Side-chain swaps in a minibinder against a GCN5-related N-acetyltransferase

The target is a GCN5-related N-acetyltransferase from Maridesulfovibrio.

Target sequence: MKSSISYGHLEPGEEAGASELIFKVFDKKVAPSFTEEGCSEFKSFATPEALRERIDQGAVILAARHDAKLVGVAEIRSLEHLCLLFVDSAEQGKGIGKVLIQMVADHCRDAGSSELTVNSSPNSRTFYESFGFIAQDSEQLKNGIRFVPMKYEFK

Starting binder sequence: QLDEEPYWKRNYGEGGEELLQKAAKIVATFYRAKSKYTFSPEDVAEIRSLGKGFRASETLEELKEFVEKMEKALNRALAEAKRRAQ

Backbone model:
Amino acid sequence: MKSSISYGHLEPGEEAGASELIFKVFDKKVAPSFTEEGCSEFKSFATPEALRERIDQGAVILAARHDAKLVGVAEIRSLEHLCLLFVDSAEQGKGIGKVLIQMVADHCRDAGSSELTVNSSPNSRTFYESFGFIAQDSEQLKNGIRFVPMKYEFK
Amino acid sequence: QLDEEPYWKRNYGEGGEELLQKAAKIVATFYRAKSKYTFSPEDVAEIRSLGKGFRASETLEELKEFVEKMEKALNRALAEAKRRAQ
């Protein structure tokens, strides 16, 4: 059952597939609460070219695959920040997001970081809290995007 | 604009950005290698300790020194891990 989901790094050449997954989930779950400008700004951030550029600058993208199909991605930036976390809606409830966050935490801990940070959408706050993230401030609004800065301290 | 800039970039400017990119690539290489090889606990602890030193650095010279140490520690650890796998 769980053996059908595999986890690893996003491989060179898979940026378009990752972008497609991100846009699919974003359009369904996130875009309805964004302004048109906010959606455009986010989508420019998640193009294949933008993903590749950040990987070239040291970002790491982890991938979850169900029978070779990308069903989840998580991006680590700056050795301690979870930049993106997207899981295919059809695969929700299988623990994929928690596995990806655990791998992100392991990566950052290996880098010598004492914490993992995320800018959570308000709708995702409870998910991050269930993993152990703690809100660091009230909901913020920047460039039409609402988020709650959160931190998970390693032990 | 894009995602919020990392806090370390604001503290050190572009010189620090280049060094953080190097450190990030070293750690990415290490993490990817951990999926293929077994590293000794001592080598893992050393790399983590150097990463902490990197993040605690107060000057660009200190950042550079830790990046160099991290690279050497990774290369040594990786060579040892590959030898054990044979």

All structures and binding outcomes here are computed, not measured.

Step 1. R48K is flagged as down in predicted affinity against the starting design. Arg48, on binder helix 2, rests against target Arg109 and Asp110 and forms a salt bridge with the latter. The lysine variant cannot be placed reliably on the target. Lysine keeps the positive charge, so arginine's longer reach or its broad, hydrogen-bonding guanidinium group probably matters. The start remains the running best.

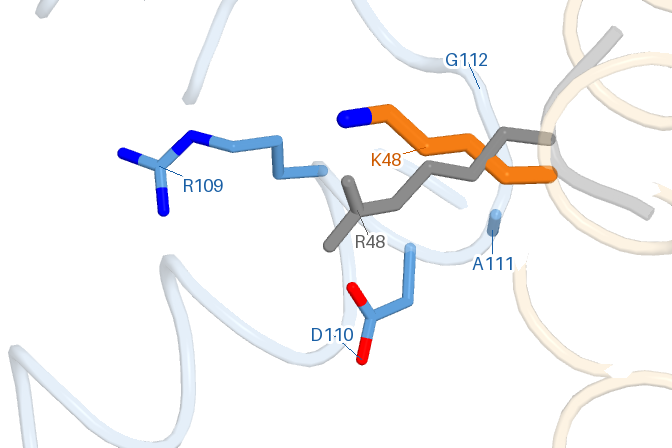
R48K beside target Arg109 and Asp110, with the old side chain gray, the new one orange and target residues blue. Here and below, any dashes link polar atoms that lie close in one sampled model; the description keeps to bonds found in a majority of the models.

Step 2. In the presence of D3Y, predicted binding appears enhanced. Asp3, in the binder's N-terminal loop, only grazes target His81 and Cys83. Tyr3 lies against target Lys142, Ile145 and Phe147 and makes a backbone hydrogen bond to Asn119, suggesting that the ring covers nonpolar surface poorly suited to aspartate. Elsewhere, binder Glu4 replaces Leu2 against target Phe45, and binder Arg48 gains a hydrogen bond to the backbone of target Arg109, while binder Tyr7 and Phe30 lose some packing. D3Y is carried forward.

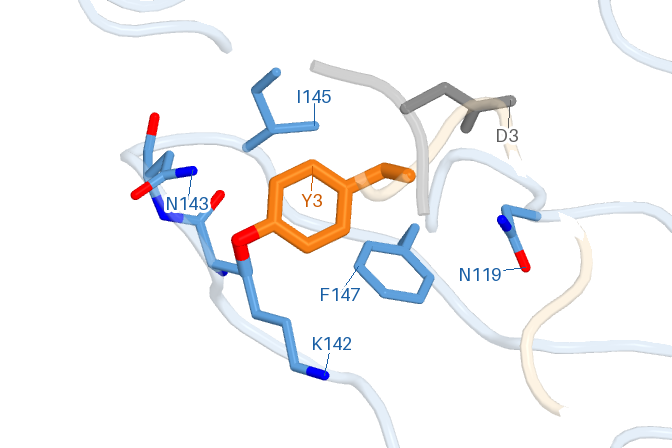
D3Y with target Asn119, Lys142, Ile145 and Phe147, the old binder overlaid on the new pose.

Step 3. For A23G, the computed binding call is greatly weakened relative to the running best. Ala23, on binder helix 1, has only marginal contact with target Leu79, and the glycine variant yields no dependable complex. So small a contact hardly explains the loss. Glycine's flexibility may instead destabilize the helix. Ala23 stays.

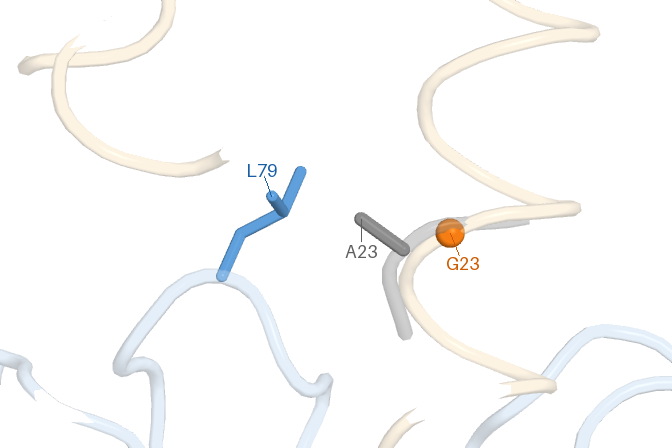
A23G next to target Leu79.

Step 4. In the modelled complex, R55P is a strongly affinity-reducing change. Arg55, on binder helix 2, forms a salt bridge with target Glu80, leans on Leu79 and Glu80, and hydrogen-bonds to the Ser78 backbone. With proline, the binder's placement is uncertain. Proline has neither the charge for that bridge nor the backbone NH a helix needs, so both the contact and the fold may suffer. The swap is dropped.

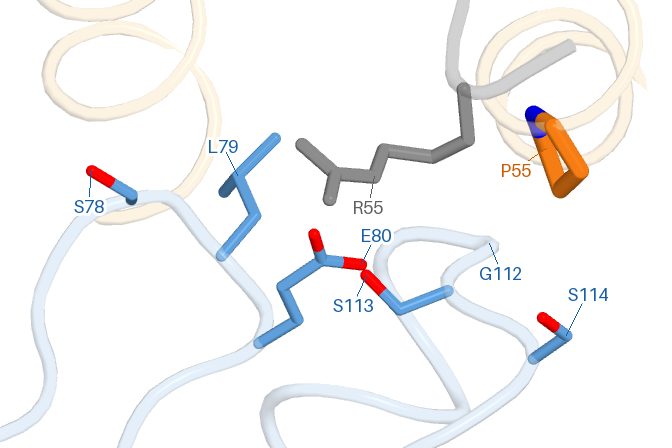
R55P with target Ser78, Leu79 and Glu80.

Step 5. For P6L, predicted binding is much lower. Pro6, in the binder's N-terminal loop, sits against target Ser78 and His81. The leucine variant has no trustworthy bound arrangement from which to read new contacts. Its branched, nonpolar side chain may fit poorly beside these polar residues. Pro6 is retained.

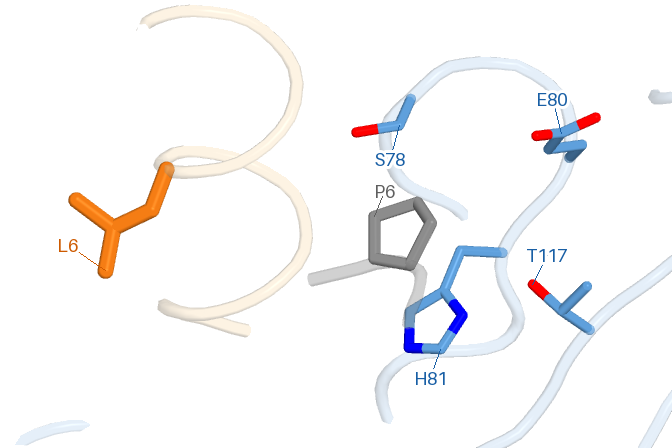
P6L near target Ser78, Glu80 and His81, the variant overlaid on the earlier design's pose.

Step 6. A24Y is flagged as up in predicted affinity. Ala24, on binder helix 1, reaches only target Gly58. Tyr24 keeps that contact and extends across target Arg77, Ser78 and Leu79. Glycine has no side chain, which plausibly leaves room for a flat ring to cover more surface. Binder Leu2 also picks up target Ile145, while binder Tyr3 and Val27 lose their packing with target Phe147 and His107, respectively. The running best is now D3Y+A24Y.

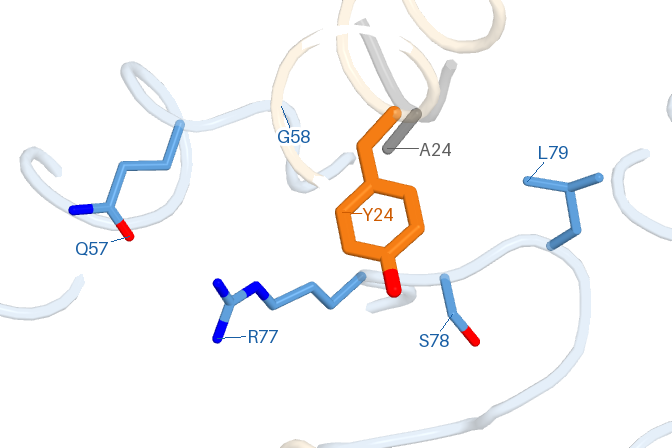
A24Y with target Gly58, Arg77, Ser78 and Leu79.

Step 7. In the presence of A28Y, modelled binding appears sharply diminished. Ala28, one turn further along binder helix 1, just brushes target Gly58 and Val60. Tyrosine leaves the binding mode unresolved, perhaps because the gap is too narrow for a ring. Light contact by a small residue need not mean there is space for a large one. Ala28 stays.

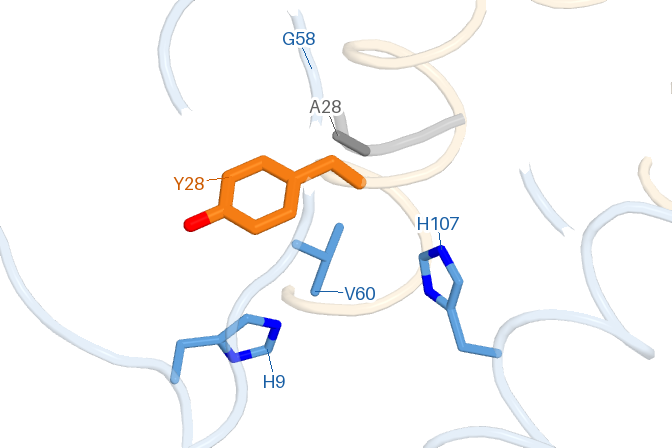
A28Y among target His9, Gly58, Val60 and His107.

Step 8. The computed call for K25Y is much weaker binding than the running best. Lys25, on binder helix 1, lies along target Gln57, and the tyrosine variant does not settle convincingly on the target. A flexible, positive side chain may suit this polar edge, next to target Asp56, better than a rigid, neutral ring. Lys25 is kept.

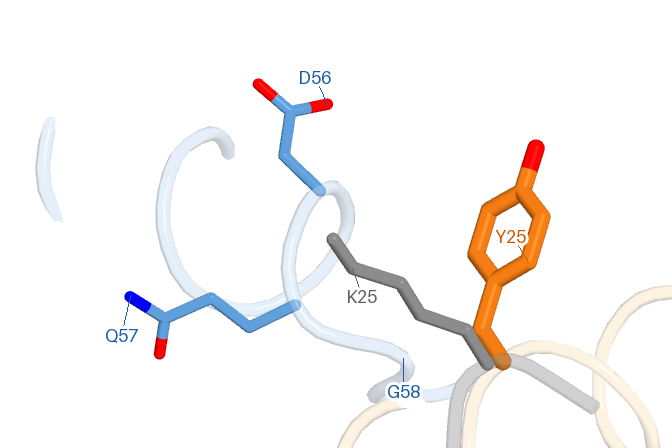
K25Y beside target Asp56, Gln57 and Gly58.

Step 9. For the binder in complex with the target, F30R is predicted to reduce affinity severely. Phe30, on binder helix 1, only skims target Asp110. Arginine could in principle pair with that acid, but no reliable complex emerges. The target contacts do not explain the drop, though the phenyl ring may support the binder's own fold. The running best is unchanged.

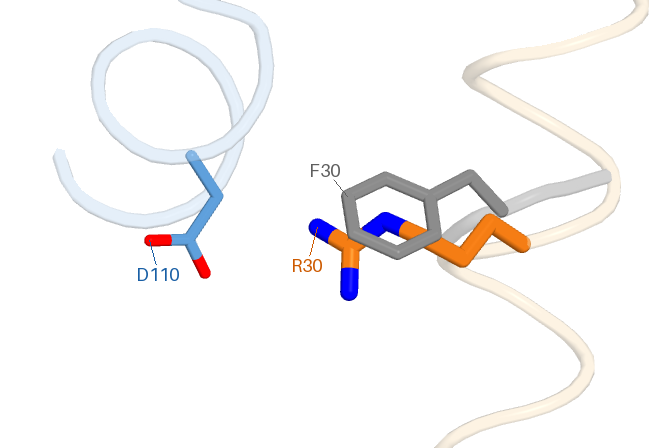
F30R next to target Asp110.

Step 10. For Y31S, predicted binding is higher. Tyr31, on binder helix 1, presses against target His107, whereas Ser31 hydrogen-bonds to target His9. Binder Val27 regains its packing with target His107, and binder Glu5 meets target Cys83. A small hydroxyl side chain seems to suit these histidines, possibly letting the helix seat more comfortably. The running best becomes D3Y+A24Y+Y31S.

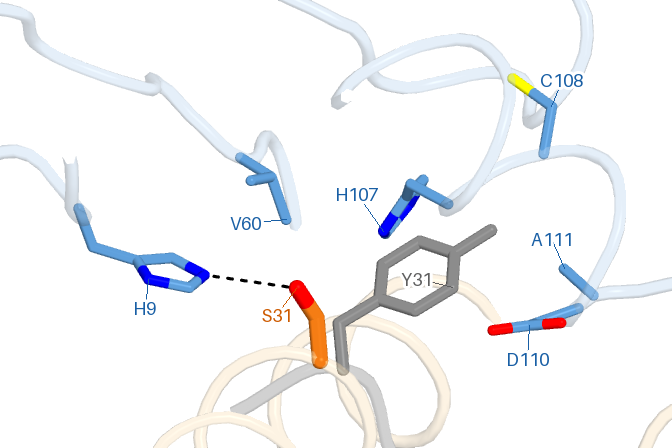
Y31S with target His9, Val60 and His107.

Step 11. P6H is flagged as roughly flat in predicted affinity. Binder Pro6 touches target His81, while His6 finds no lasting partner. Binder Tyr3 gains packing with target Lys142 and Phe147, but binder Glu5 loses target Cys83 and binder Val27 loses target His107. These changes may cancel. Proline evidently is not essential in this background, despite the result with leucine in step 5. The swap is not adopted.

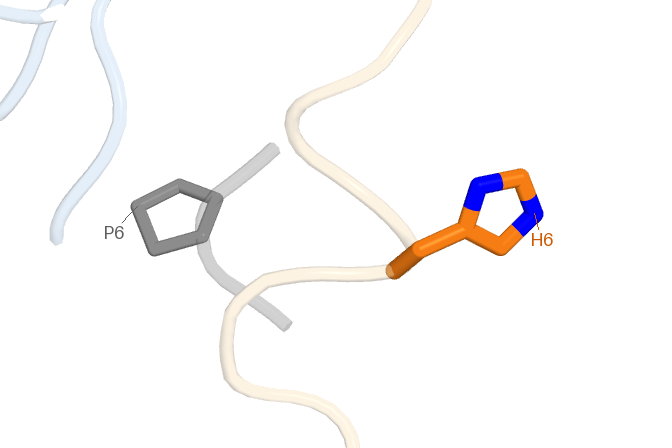
P6H, with the old binder overlaid on the new pose and no target residue near enough to draw.

Step 12. In the presence of E5M, modelled binding appears essentially unaffected. Glu5, in the binder's N-terminal loop, contacts target Arg77, Ser78, His81 and Cys83. Met5 makes only glancing contact with target His81, Asn119 and Pro149. Losing both charge and packing at little cost suggests that this position contributes little. Glu5 stays.

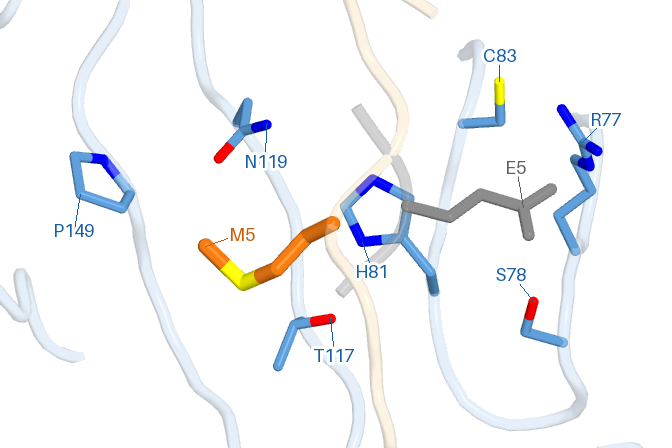
E5M among target Arg77, Ser78, His81, Cys83, Asn119 and Pro149.

Step 13. For L2A, the computed binding call is improved relative to the running best. Leu2, near the binder's N-terminus, nestles against target Phe42 and Ile145, while Ala2 has no consistent target contact. The pose shifts: binder Tyr7 gains a hydrogen bond to the backbone of target Ser78, and binder Glu5 leaves target Arg77 and Cys83. Trimming the leucine may free the loop to sit more favorably, though that reading is indirect. The running best is now L2A+D3Y+A24Y+Y31S.

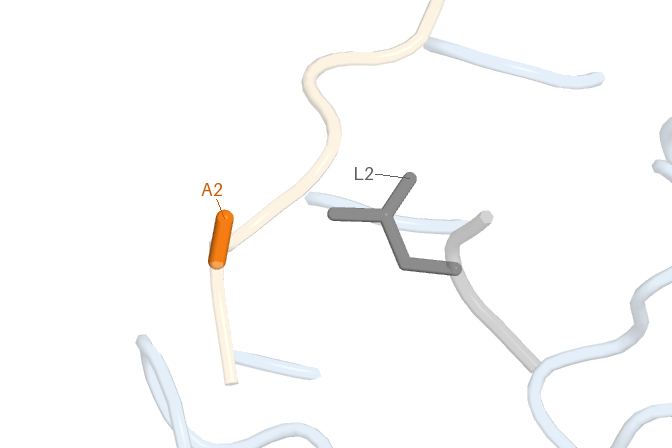
L2A, with the old binder superposed on the new pose and no target residue within drawing range.

Step 14. In the modelled complex, Y24F is an affinity-reducing change. On binder helix 1, Phe24 covers target Gly58, Ser78 and Leu79 just as Tyr24 does. However, the binder moves, its Tyr7 loses the hydrogen bond to target Ser78, and its Val27 comes off target His107. The tyrosine hydroxyl seems to matter, although the contacts show no hydrogen-bond partner that would explain why. Tyr24 is kept.

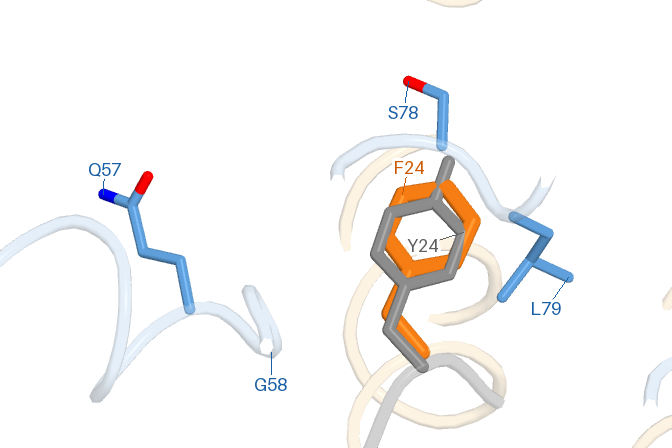
Y24F with target Gly58, Ser78 and Leu79.

Step 15. For R55A, expected binding is lower. Arg55, on binder helix 2, now forms a salt bridge with target Glu80 and both touches and hydrogen-bonds to Ser113. Ala55 holds on to neither. The pose changes, and binder Tyr7 and Trp8 lose their contacts with target Ser78. Alanine suits a helix, so this loss points to the arginine side chain itself, while the larger one with proline may include backbone strain. Arg55 stays.

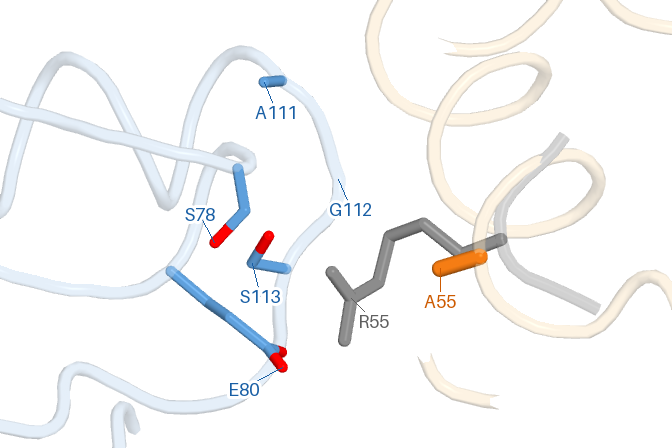
R55A with target Ser78, Glu80 and Ser113.

Step 16. R48T is flagged as far down in predicted affinity. On binder helix 2, Thr48 still touches target Asp110 and hydrogen-bonds to its backbone, but it lacks Arg48's salt bridge to that residue and hydrogen bond to the backbone of target Arg109. Binder Tyr7 also loses its bond to target Ser78, and binder Val27 its packing with target His107. Together with the milder loss for lysine in an earlier background, this suggests that both charge and side-chain shape count. Arg48 is retained.

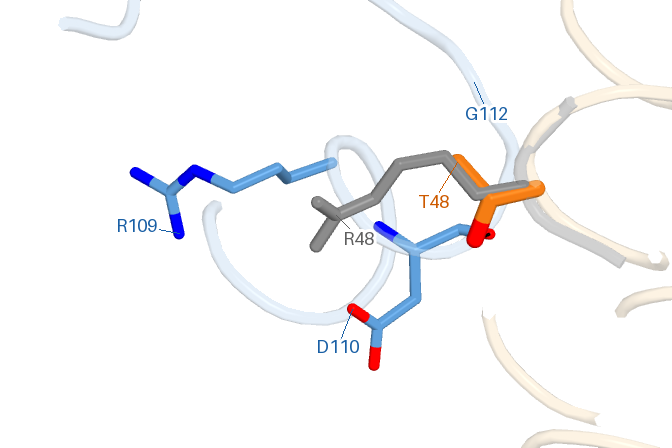
R48T beside target Arg109, Asp110 and Gly112.

Step 17. In the presence of Y24K, predicted binding appears diminished. On binder helix 1, Lys24 keeps tyrosine's contacts with target Gly58 and Leu79 but misses Ser78. The binder repositions, bringing its Phe30 onto target Asp110, while its Trp8 leaves target Ser78 and its Arg48 loses the hydrogen bond to target Arg109. A slim, flexible chain probably covers this patch less well than tyrosine does. The swap is dropped.

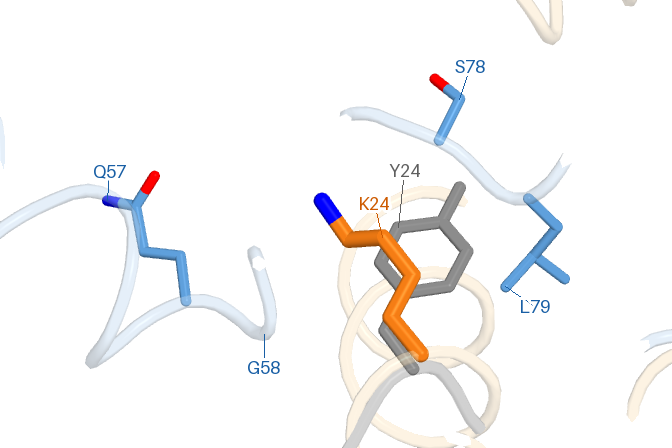
Y24K with target Gln57, Gly58, Ser78 and Leu79.

The best design of the series is L2A+D3Y+A24Y+Y31S. Its predicted binding ranks far above that of the start, and its interface is modelled with confidence.

Final binder sequence: QAYEEPYWKRNYGEGGEELLQKAYKIVATFSRAKSKYTFSPEDVAEIRSLGKGFRASETLEELKEFVEKMEKALNRALAEAKRRAQ

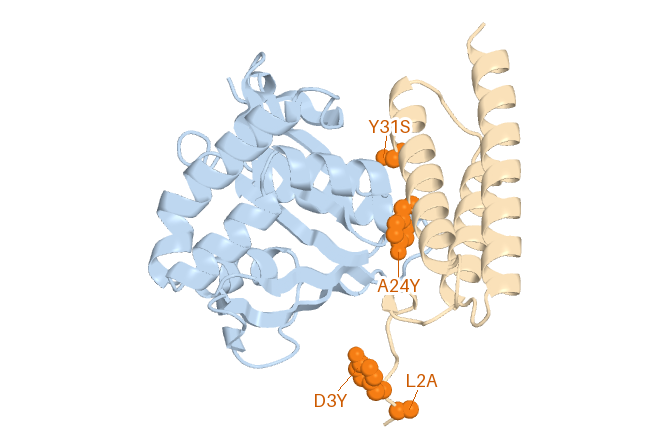
The whole final complex, with the target pale blue, the binder pale orange and the side chains that differ from the start as orange spheres.

Against this target, the predictions favor two arginines on binder helix 2, each paired with an acid: Arg48 with target Asp110 and Arg55 with target Glu80. On helix 1 they favor tyrosine at position 24, spread over target Gly58, Ser78 and Leu79, ahead of alanine, phenylalanine or lysine. They also favor a small polar side chain at position 31, where serine hydrogen-bonds to target His9 and His107 in the final model, and lysine at position 25, beside target Asp56 and Gln57. In the binder's loop, Ala2 and Tyr3 are preferred, although neither is among the final model's main contacts.

Other binder residues support the modelled interface but are not varied here. Tyr7 and Trp8 meet target Ser78 and Glu80, binder Val27 and Phe54 cover target Leu79, and binder Arg32 and Lys34 form salt bridges with target Glu11 and Asp110, respectively.

The predictions disfavor shortening binder Arg48 or Arg55, placing glycine at 23 or proline at 55 in the helices, putting tyrosine at 25 or 28, and using leucine at 6 or arginine at 30. They favor keeping binder Ala23, Ala28 and Phe30, even though these residues make little contact with the target.